# Editing a helical minibinder against a methyltransferase type 11 domain-containing protein

Target, from unclassified Nitrososphaerota: MVKHWFHSYLLQHYSKNRSLVLDVGCAMRPYNDDYQCKYIGLDLPTRSYEGLKPDIFSDGSKLPFQDNIFDLLVSYAVIPYVKNVDKLLQEMHRVLKPKGIAVIIIMNLRGLALHPDTDFKNRYSSTRLNQKLEEHKFKSVIEKNIIAWFWSNYYNWTSVYAYAVVTPRK

Starting binder, 85 residues: MTPEQRRLKDYYIDELGVEKNEYLRLEKAGNPEDAEEMLEILERIKDLFRKIVAVDPDISEFMRDEIGQTILQLDVIQEKIRAAM

The two are predicted to dock like this:
């Protein structure tokens, strides 16, 4: 598995000085070694895992946690596949601590177009992703880190990814 | 950090945005004749990052290391451009 250096950077940076991260839709945990804090991986029970496995098997639309548990959430390559994005974002907002951070990485419209045979449930540009997050009472904080700001803009233009780093308004 | 240092740091960040946008404009156009200008823009971007480090006496060692990594990745991009020239 070839890791993207900037995605590794984001996960290392935002997990530094955190207590507990939830990786929503962790798959085979390709970035497992980048997290700098205690980690819980969550994904669906209906997938085959030939490497590292989720710690918890659950649907992201009903997270099996109480309110305000995590100080970091990660959603990497999840939203395009999710049946009910509104419910996912509501649950992420619910379980995230008031000053917590969510790091969201998805394929942008260019990236999704490279996979025409995949039944993507949701298609977001960077602008629409951030609008959707704001609708669910998240506020962008990516601009507070000049490195994250610079490279998220660069890769949104030059590659297949869109990025958001947000905090809940509670 | 003093108010003057903060204003200067903000100026460098604004200039970083300007140079980034110009680089991306040229990259999107894809004209081979722009390669030298693209290399020069990336060099100015690296210099702006160095100035941001230099102007902020309160910058953490962690952030200094992260900017160093960014400069190294910009070097990689420059080498790819040179190889294609």
């Amino acid at each position: 598995m070839v890791k993207h250096w900037f995605h590794s950077y984001l996960l290392q940076h935002y997990s530094k000085n955190r207590s507990l991260v939830l990786d929503v839709g962790c798959a085979m945990r390709p970035y497992n070694d980048d997290y700098q804090c205690k980690y819980i991986g969550l994904d669906l029970p209906t997938r085959s895992y030939e490497g590292l496995k989720p710690d918890i098997f659950s649907d992201g639309s009903k997270l099996p946690f109480q309110d305000n548990i995590f100080d970091l959430l990660v959603s990497y390559a999840v939203i395009p596949y999710v049946k009910n994005v509104d419910k996912l974002l509501q649950e992420m907002h619910r379980v995230l601590k008031p000053k917590g951070i969510a790091v969201i990485i998805i394929m942008n419209l260019r990236g999704l177009a490279l996979h025409p045979d995949t039944d993507f449930k949701n298609r977001y540009s960077s602008t629409r992703l951030n609008q959707k997050l704001e609708e669910h009472k998240f506020k962008s904080v990516i601009e507070k880190n000049i490195i994250a700001w610079f490279w998220s803009n660069y890769y949104n233009w030059t590659s297949v990814y869109a990025y958001a780093v947000v905090t809940p308004r509670k | 950090m003093t108010p003057e240092q903060r204003r200067l740091k903000d100026y460098y960040i604004d200039e970083l945005g300007v140079e980034k946008n110009e680089y991306l404009r040229l990259e999107k156009a894809g004209n081979p004749e722009d390669a030298e200008e693209m290399l020069e823009i990336l060099e100015r971007i690296k210099d702006l990052f160095r100035k941001i480090v230099a102007v902020d006496p309160d910058i953490s060692e962690f952030m200094r290391d992260e900017i160093g990594q960014t400069i190294l990745q910009l070097d990689v991009i420059q080498e790819k451009i040179r190889a294609a020239m």

The site was a largely helical, aromatic surface formed by the target's Ile146, Ile147, Trp149, Phe150, Trp151, Asn153, Tyr154 and Trp157, together with its Trp5, Tyr9, His13 and Lys16. Three binder helices lay against it. All structures and outcomes here were computed, and none was confirmed by experiment. Each mutant was made from the best binder so far, called the parent sequence, and compared with it.

## Y23V

Y23V weakened predicted binding. The binder's Tyr23, in helix 1, had rested against the target's Tyr154, whereas the mutant could not be placed reliably. Valine is short and poorly suited to helices, so it probably could not replace the contact between the two rings.

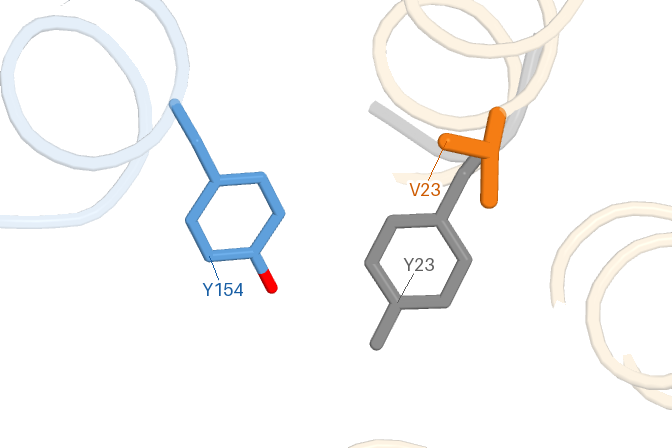
Y23V near the target's Tyr154, with the old side chain in gray, the new one in orange and target residues in blue. Each close-up shows one of several predicted models, with close polar atoms joined by dashes; the discussion ignores those that don't recur across predictions.

## F49L/I77A

With F49L/I77A, predicted binding was far weaker. The binder's Phe49 in helix 2 had touched the target's Ile146 and Phe150, and its Ile77 in helix 3 had touched the target's Trp151 and Tyr154. No dependable complex emerged. Both edits removed nonpolar bulk, but their effects could not be separated.

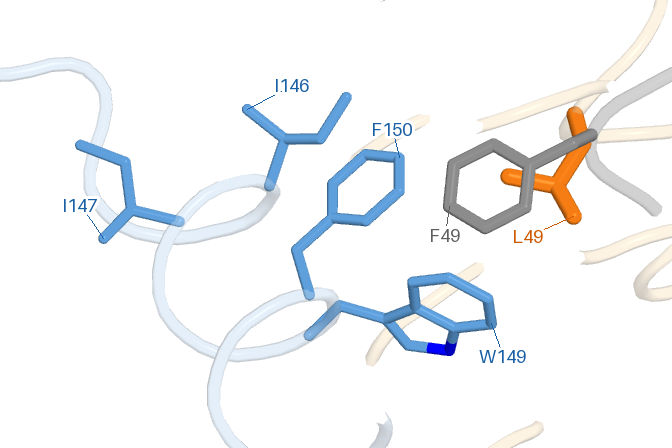
F49L with the target's Ile146, Ile147, Trp149 and Phe150.

## I67F

Predicted binding fell sharply with I67F. In helix 3, the binder's Ile67 had met the target's Ile147. The mutant's position was uncertain, perhaps because a rigid ring needed more room than this aliphatic contact allowed.

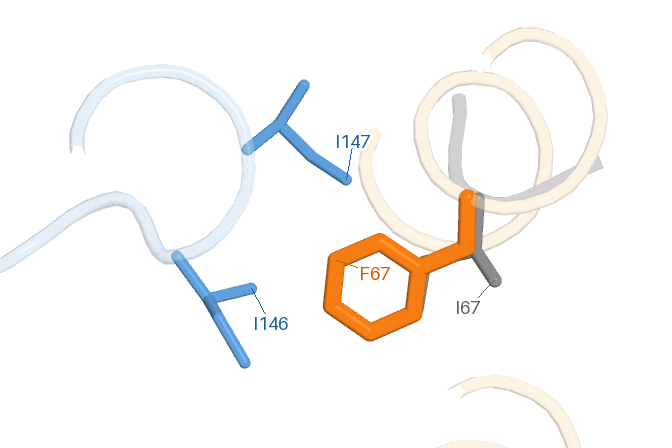
I67F, laid onto the earlier pose, with the target's Ile146 and Ile147.

## F49N

F49N also made predicted binding much weaker. The binder lost the ring that had covered the target's Ile146 and Phe150, and no reliable arrangement was found. A small polar amide was probably a poor partner for these greasy side chains.

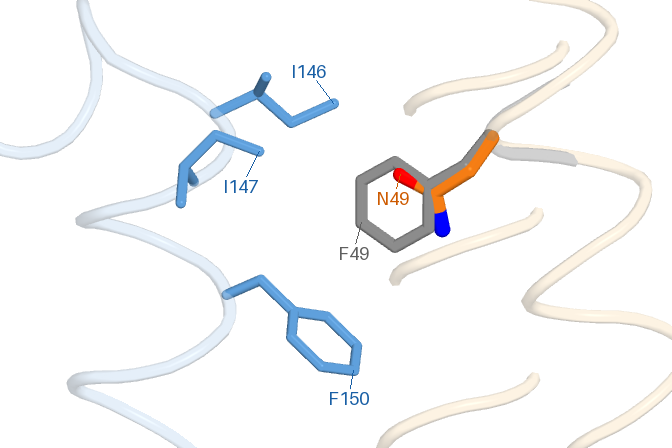
F49N, laid onto the earlier pose, with the target's Ile146, Ile147 and Phe150.

## Q73R

Q73R strengthened predicted binding and became the parent sequence. Like the glutamine before it, the binder's Arg73 in helix 3 lay against the target's Trp5 and Trp151. A positive guanidinium group can interact favorably with tryptophan rings, which may explain the gain.

Other contacts shifted too. The target's Ile146 exchanged the binder's Leu16 for its Ile52 and Ile67, while the binder's Phe62 left the target's His13 and Lys16.

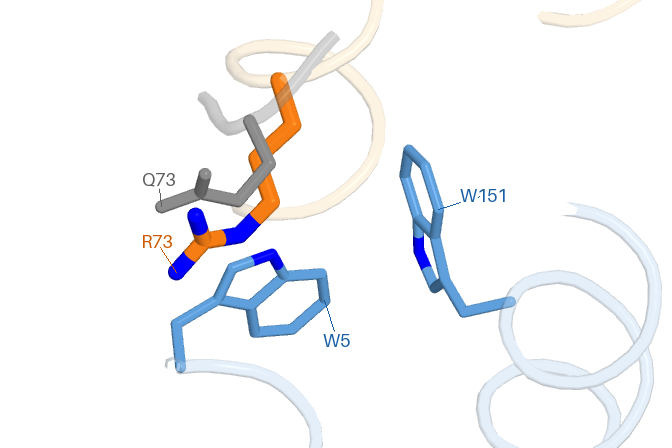
Q73R with the target's Trp5 and Trp151.

## L74A

L74A gave far weaker predicted binding. The binder's Leu74, in helix 3, had contacted both Phe150 and Trp151 of the target. Alanine's methyl group likely left a gap beside those rings, and the mutant had no well-defined placement.

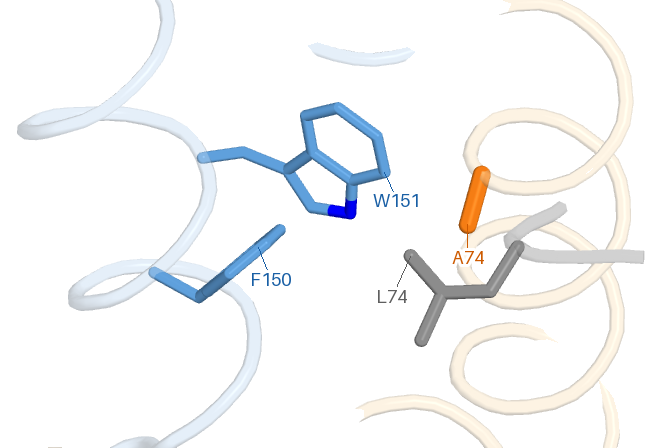
L74A with the target's Phe150 and Trp151.

## K20I

For K20I, predicted binding dropped steeply. The binder's Lys20 in helix 1 had stretched along the target's Trp149, Phe150 and Asn153, but the mutant could not be docked with confidence. Branched, nonpolar isoleucine lacks lysine's reach and charged tip, and either may have mattered.

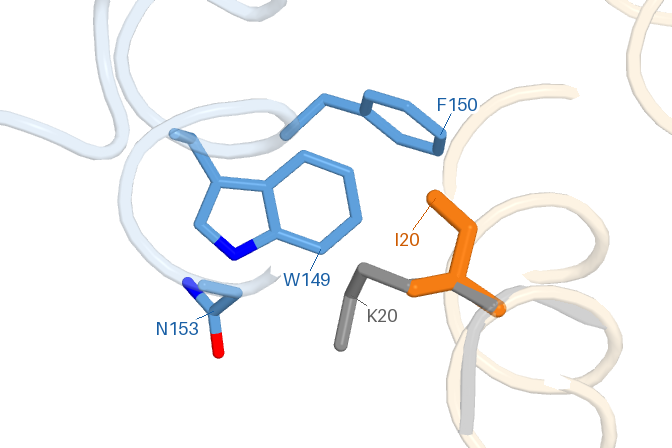
K20I, laid onto the earlier pose, with the target's Trp149, Phe150 and Asn153.

## F49Q/R73H

F49Q/R73H left predicted binding much weaker. It replaced the binder's ring beside the target's Ile146 and Phe150 with an amide, and its arginine beside the target's Trp5 and Trp151 with a shorter, mostly neutral residue. The complex was unresolved. The earlier F49N result suggested that losing the ring could suffice, but histidine's share remained unknown.

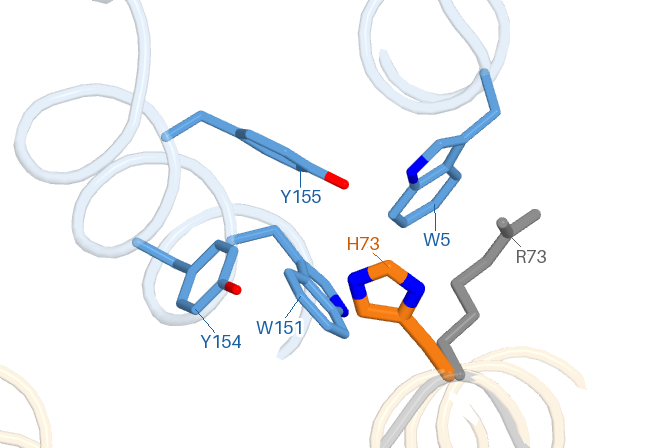
R73H, laid onto the earlier pose, with the target's Trp5, Trp151, Tyr154 and Tyr155.

## K28L/Q69R

Predicted binding was stronger with K28L/Q69R, and both edits entered the parent sequence. The binder's Leu28 in helix 1 kept lysine's contact with the target's Trp157, plausibly offering the ring a better nonpolar partner. Binder position 69, in helix 3, made no persistent target contact before or after. Neither edit was tested alone, so neither could take the credit.

Elsewhere, the binder's Lys20 gained a hydrogen bond to the target's Asn153. The binder's Leu16 returned to the target's Ile146 as its Ile52 and Ile67 withdrew.

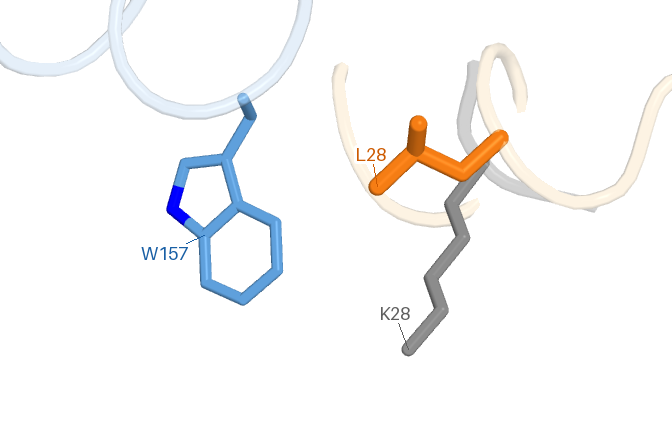
K28L with the target's Trp157.

## F49Y

F49Y greatly weakened predicted binding. It added only a hydroxyl to the binder ring facing the target's Ile146 and Phe150, yet no trustworthy complex resulted. An aromatic ring alone was apparently not enough, and the hydroxyl may have been crowded or buried without a partner.

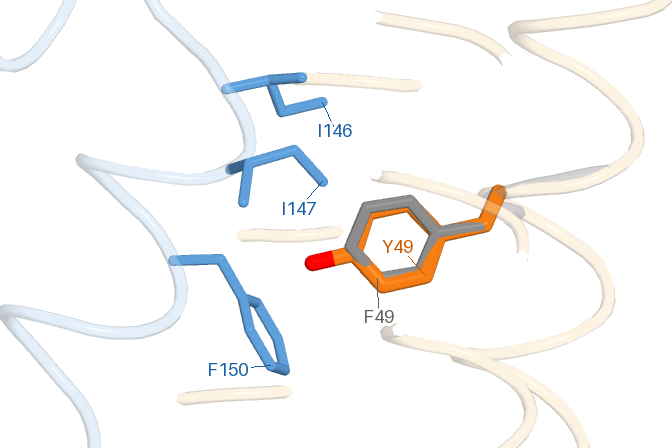
F49Y, laid onto the earlier pose, with the target's Ile146, Ile147 and Phe150.

## R73E

R73E made predicted binding weaker. The binder's Glu73 still touched the target's Trp5 and Trp151, so the contacts alone did not explain the loss. Electron-rich tryptophan faces generally prefer positive to negative charge, consistent with arginine outperforming both glutamine and glutamate.

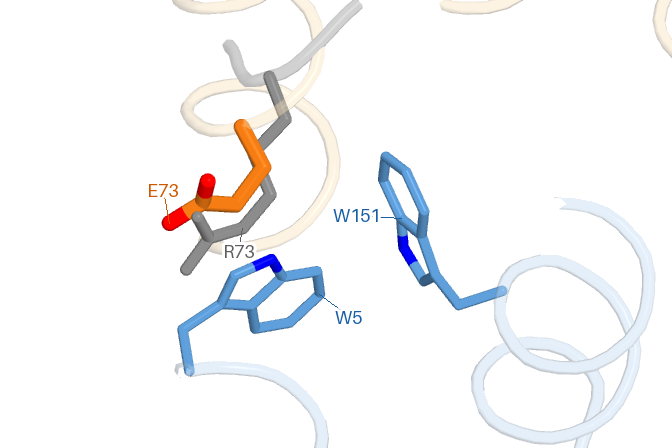
R73E with the target's Trp5 and Trp151.

## L24F

Predicted binding weakened with L24F. The binder's Leu24 in helix 1 had lain against the target's Tyr154 and Trp157. Phenylalanine kept both and also reached the target's Asn153, but the binder's Lys20 lost its hydrogen bond to that residue. The larger ring may have disturbed an already close fit.

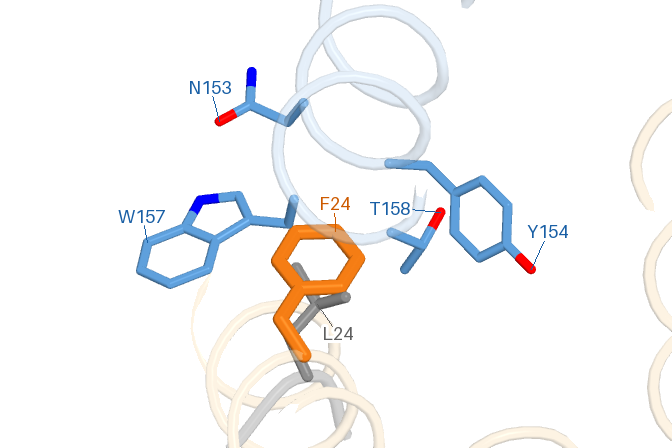
L24F with the target's Asn153, Tyr154, Trp157 and Thr158.

## F49S

With F49S, predicted binding was far weaker. Small, polar serine offered little to the target's Ile146 and Phe150, and the binder found no settled position. As with the other substitutions here, the inference was that the spot needed phenylalanine's size and wholly nonpolar ring.

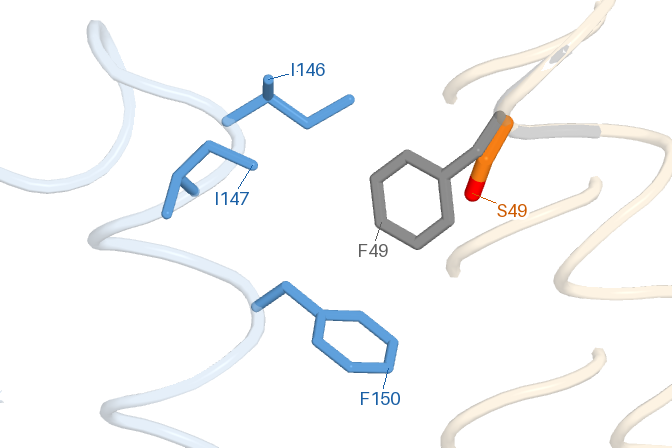
F49S, laid onto the earlier pose, with the target's Ile146, Ile147 and Phe150.

## E27P

E27P caused a large fall in predicted binding. In the parent sequence, Glu27 of helix 1 had hydrogen-bonded to the target's Tyr154. Proline made no lasting target contact and, lacking a backbone NH, may also have distorted the helix.

The binder's Lys20 lost its hydrogen bond to the target's Asn153, and the target's Ile146 again traded the binder's Leu16 for its Ile52 and Ile67. A new backbone hydrogen bond between the binder's Leu24 and the target's Trp157 did not compensate.

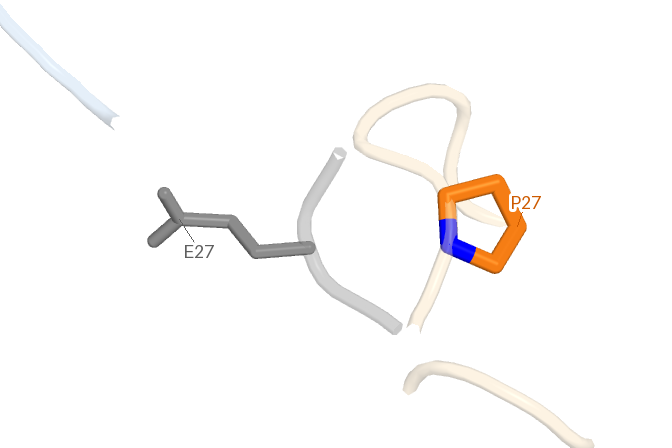
E27P, with the old binder laid onto the new pose and no target residue close enough to be drawn.

## L24M

The L24M mutant had weaker predicted binding. The binder's Met24 retained leucine's contacts with the target's Tyr154 and Trp157 and added Thr158, so no lost contact accounted for the result. As with phenylalanine, reaching more residues did not help, and leucine's compact shape may simply have fitted better.

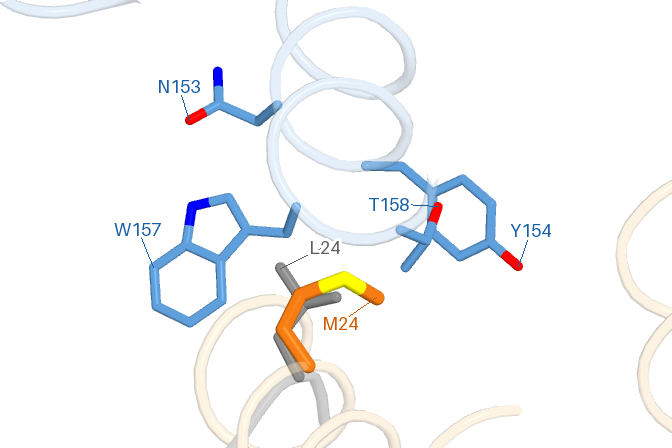
L24M with the target's Asn153, Tyr154, Trp157 and Thr158.

## K20R

K20R gave stronger predicted binding and was carried into the parent sequence. The binder's Arg20 preserved lysine's contacts with the target's Trp149, Phe150 and Asn153, including the hydrogen bond to Asn153. It added hydrogen bonds to the backbone of Trp149 and Phe150, and the binder's Ile13 also reached Trp149. Arginine's long stem and several hydrogen-bond donors likely suited this spot, where isoleucine had offered neither.

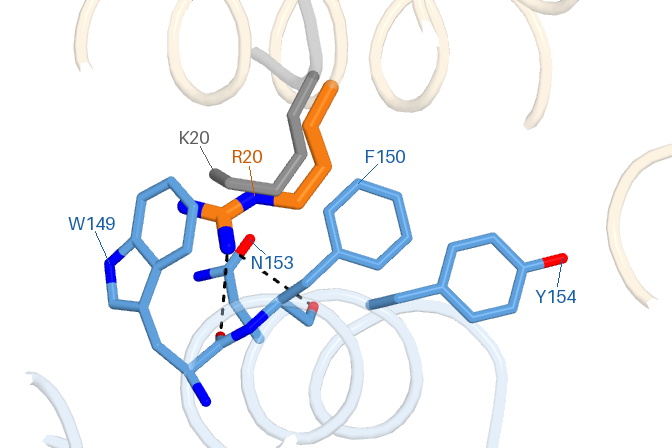
K20R with the target's Trp149, Phe150, Asn153 and Tyr154.

## L16R/L24E

Predicted binding became much weaker with L16R/L24E. In the binder's helix 1, Leu16 had contacted the target's Ile146, Trp149 and Phe150, and Leu24 the target's Tyr154 and Trp157. The mutant's placement was unreliable. Burying charges on these nonpolar patches was probably costly, though the loss could not be assigned to either edit.

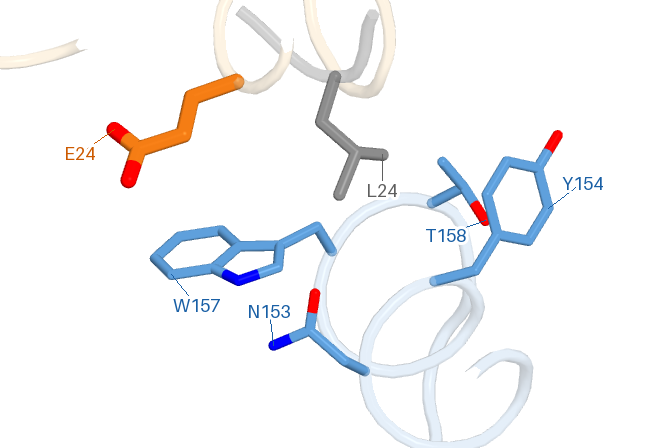
L24E, laid onto the earlier pose, with the target's Asn153, Tyr154, Trp157 and Thr158.

## T70A

T70A sharply weakened predicted binding. The binder's Thr70 in helix 3 had both nestled against the target's Trp151 and hydrogen-bonded to it. No convincing complex formed with alanine, which removed a hydroxyl and some bulk at once, so either loss could have been responsible.

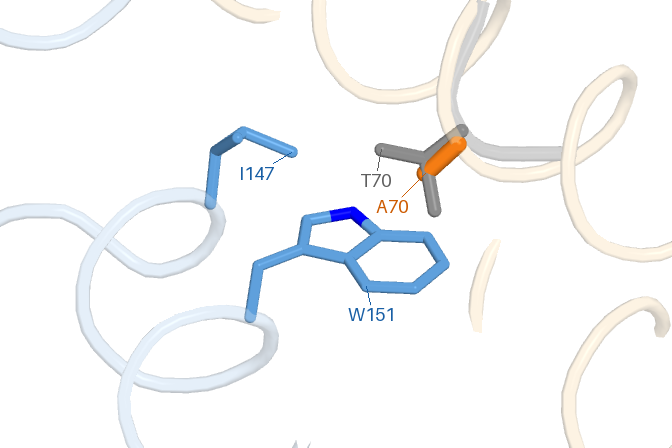
T70A, laid onto the earlier pose, with the target's Ile147 and Trp151.

## The final design

The best design carried K20R/K28L/Q69R/Q73R. Its predicted binding was far stronger than that of the starting binder, and its interface was modelled with confidence.

Final sequence: MTPEQRRLKDYYIDELGVERNEYLRLELAGNPEDAEEMLEILERIKDLFRKIVAVDPDISEFMRDEIGRTILRLDVIQEKIRAAM

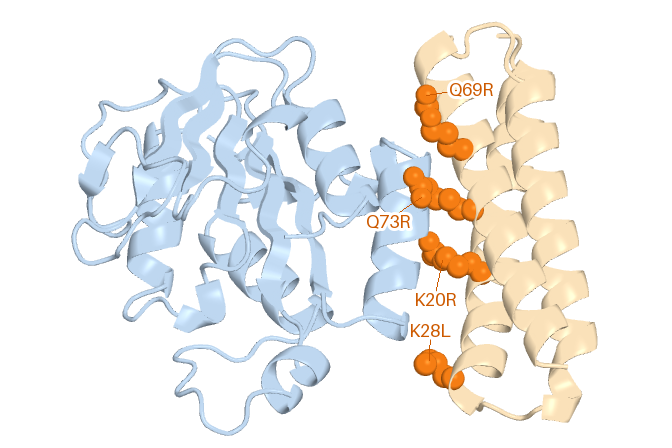
The whole final complex, with the target in pale blue, the binder in pale orange and the side chains that differ from the start as orange spheres.

## What this target wants from a binder

The predictions favored a closely fitted nonpolar center. The binder's Phe49 covered the target's Ile146 and Phe150, and its Leu74 met the target's Phe150 and Trp151. Binder positions 23, 24 and 67 did best with tyrosine, leucine and isoleucine, respectively. The binder's Leu16, Leu28 and Ile77 added nonpolar contacts, but were changed only in paired edits.

Around that center, the predictions favored well-placed polar groups. Arginine at binder position 20 bonded to the target's backbone and Asn153, and arginine at 73 lay against the target's Trp5 and Trp151. The binder's Thr70 and Glu27 hydrogen-bonded to the target's Trp151 and Tyr154, respectively.

The predictions disfavored polar groups at binder position 49, even tyrosine's hydroxyl, along with smaller residues at 23, 70 and 74 and bulkier or longer ones at 24 and 67. They also went against isoleucine at 20, proline at 27 and negative charge at 73. Touching more target residues was not enough by itself, and shape and chemistry appeared to matter more.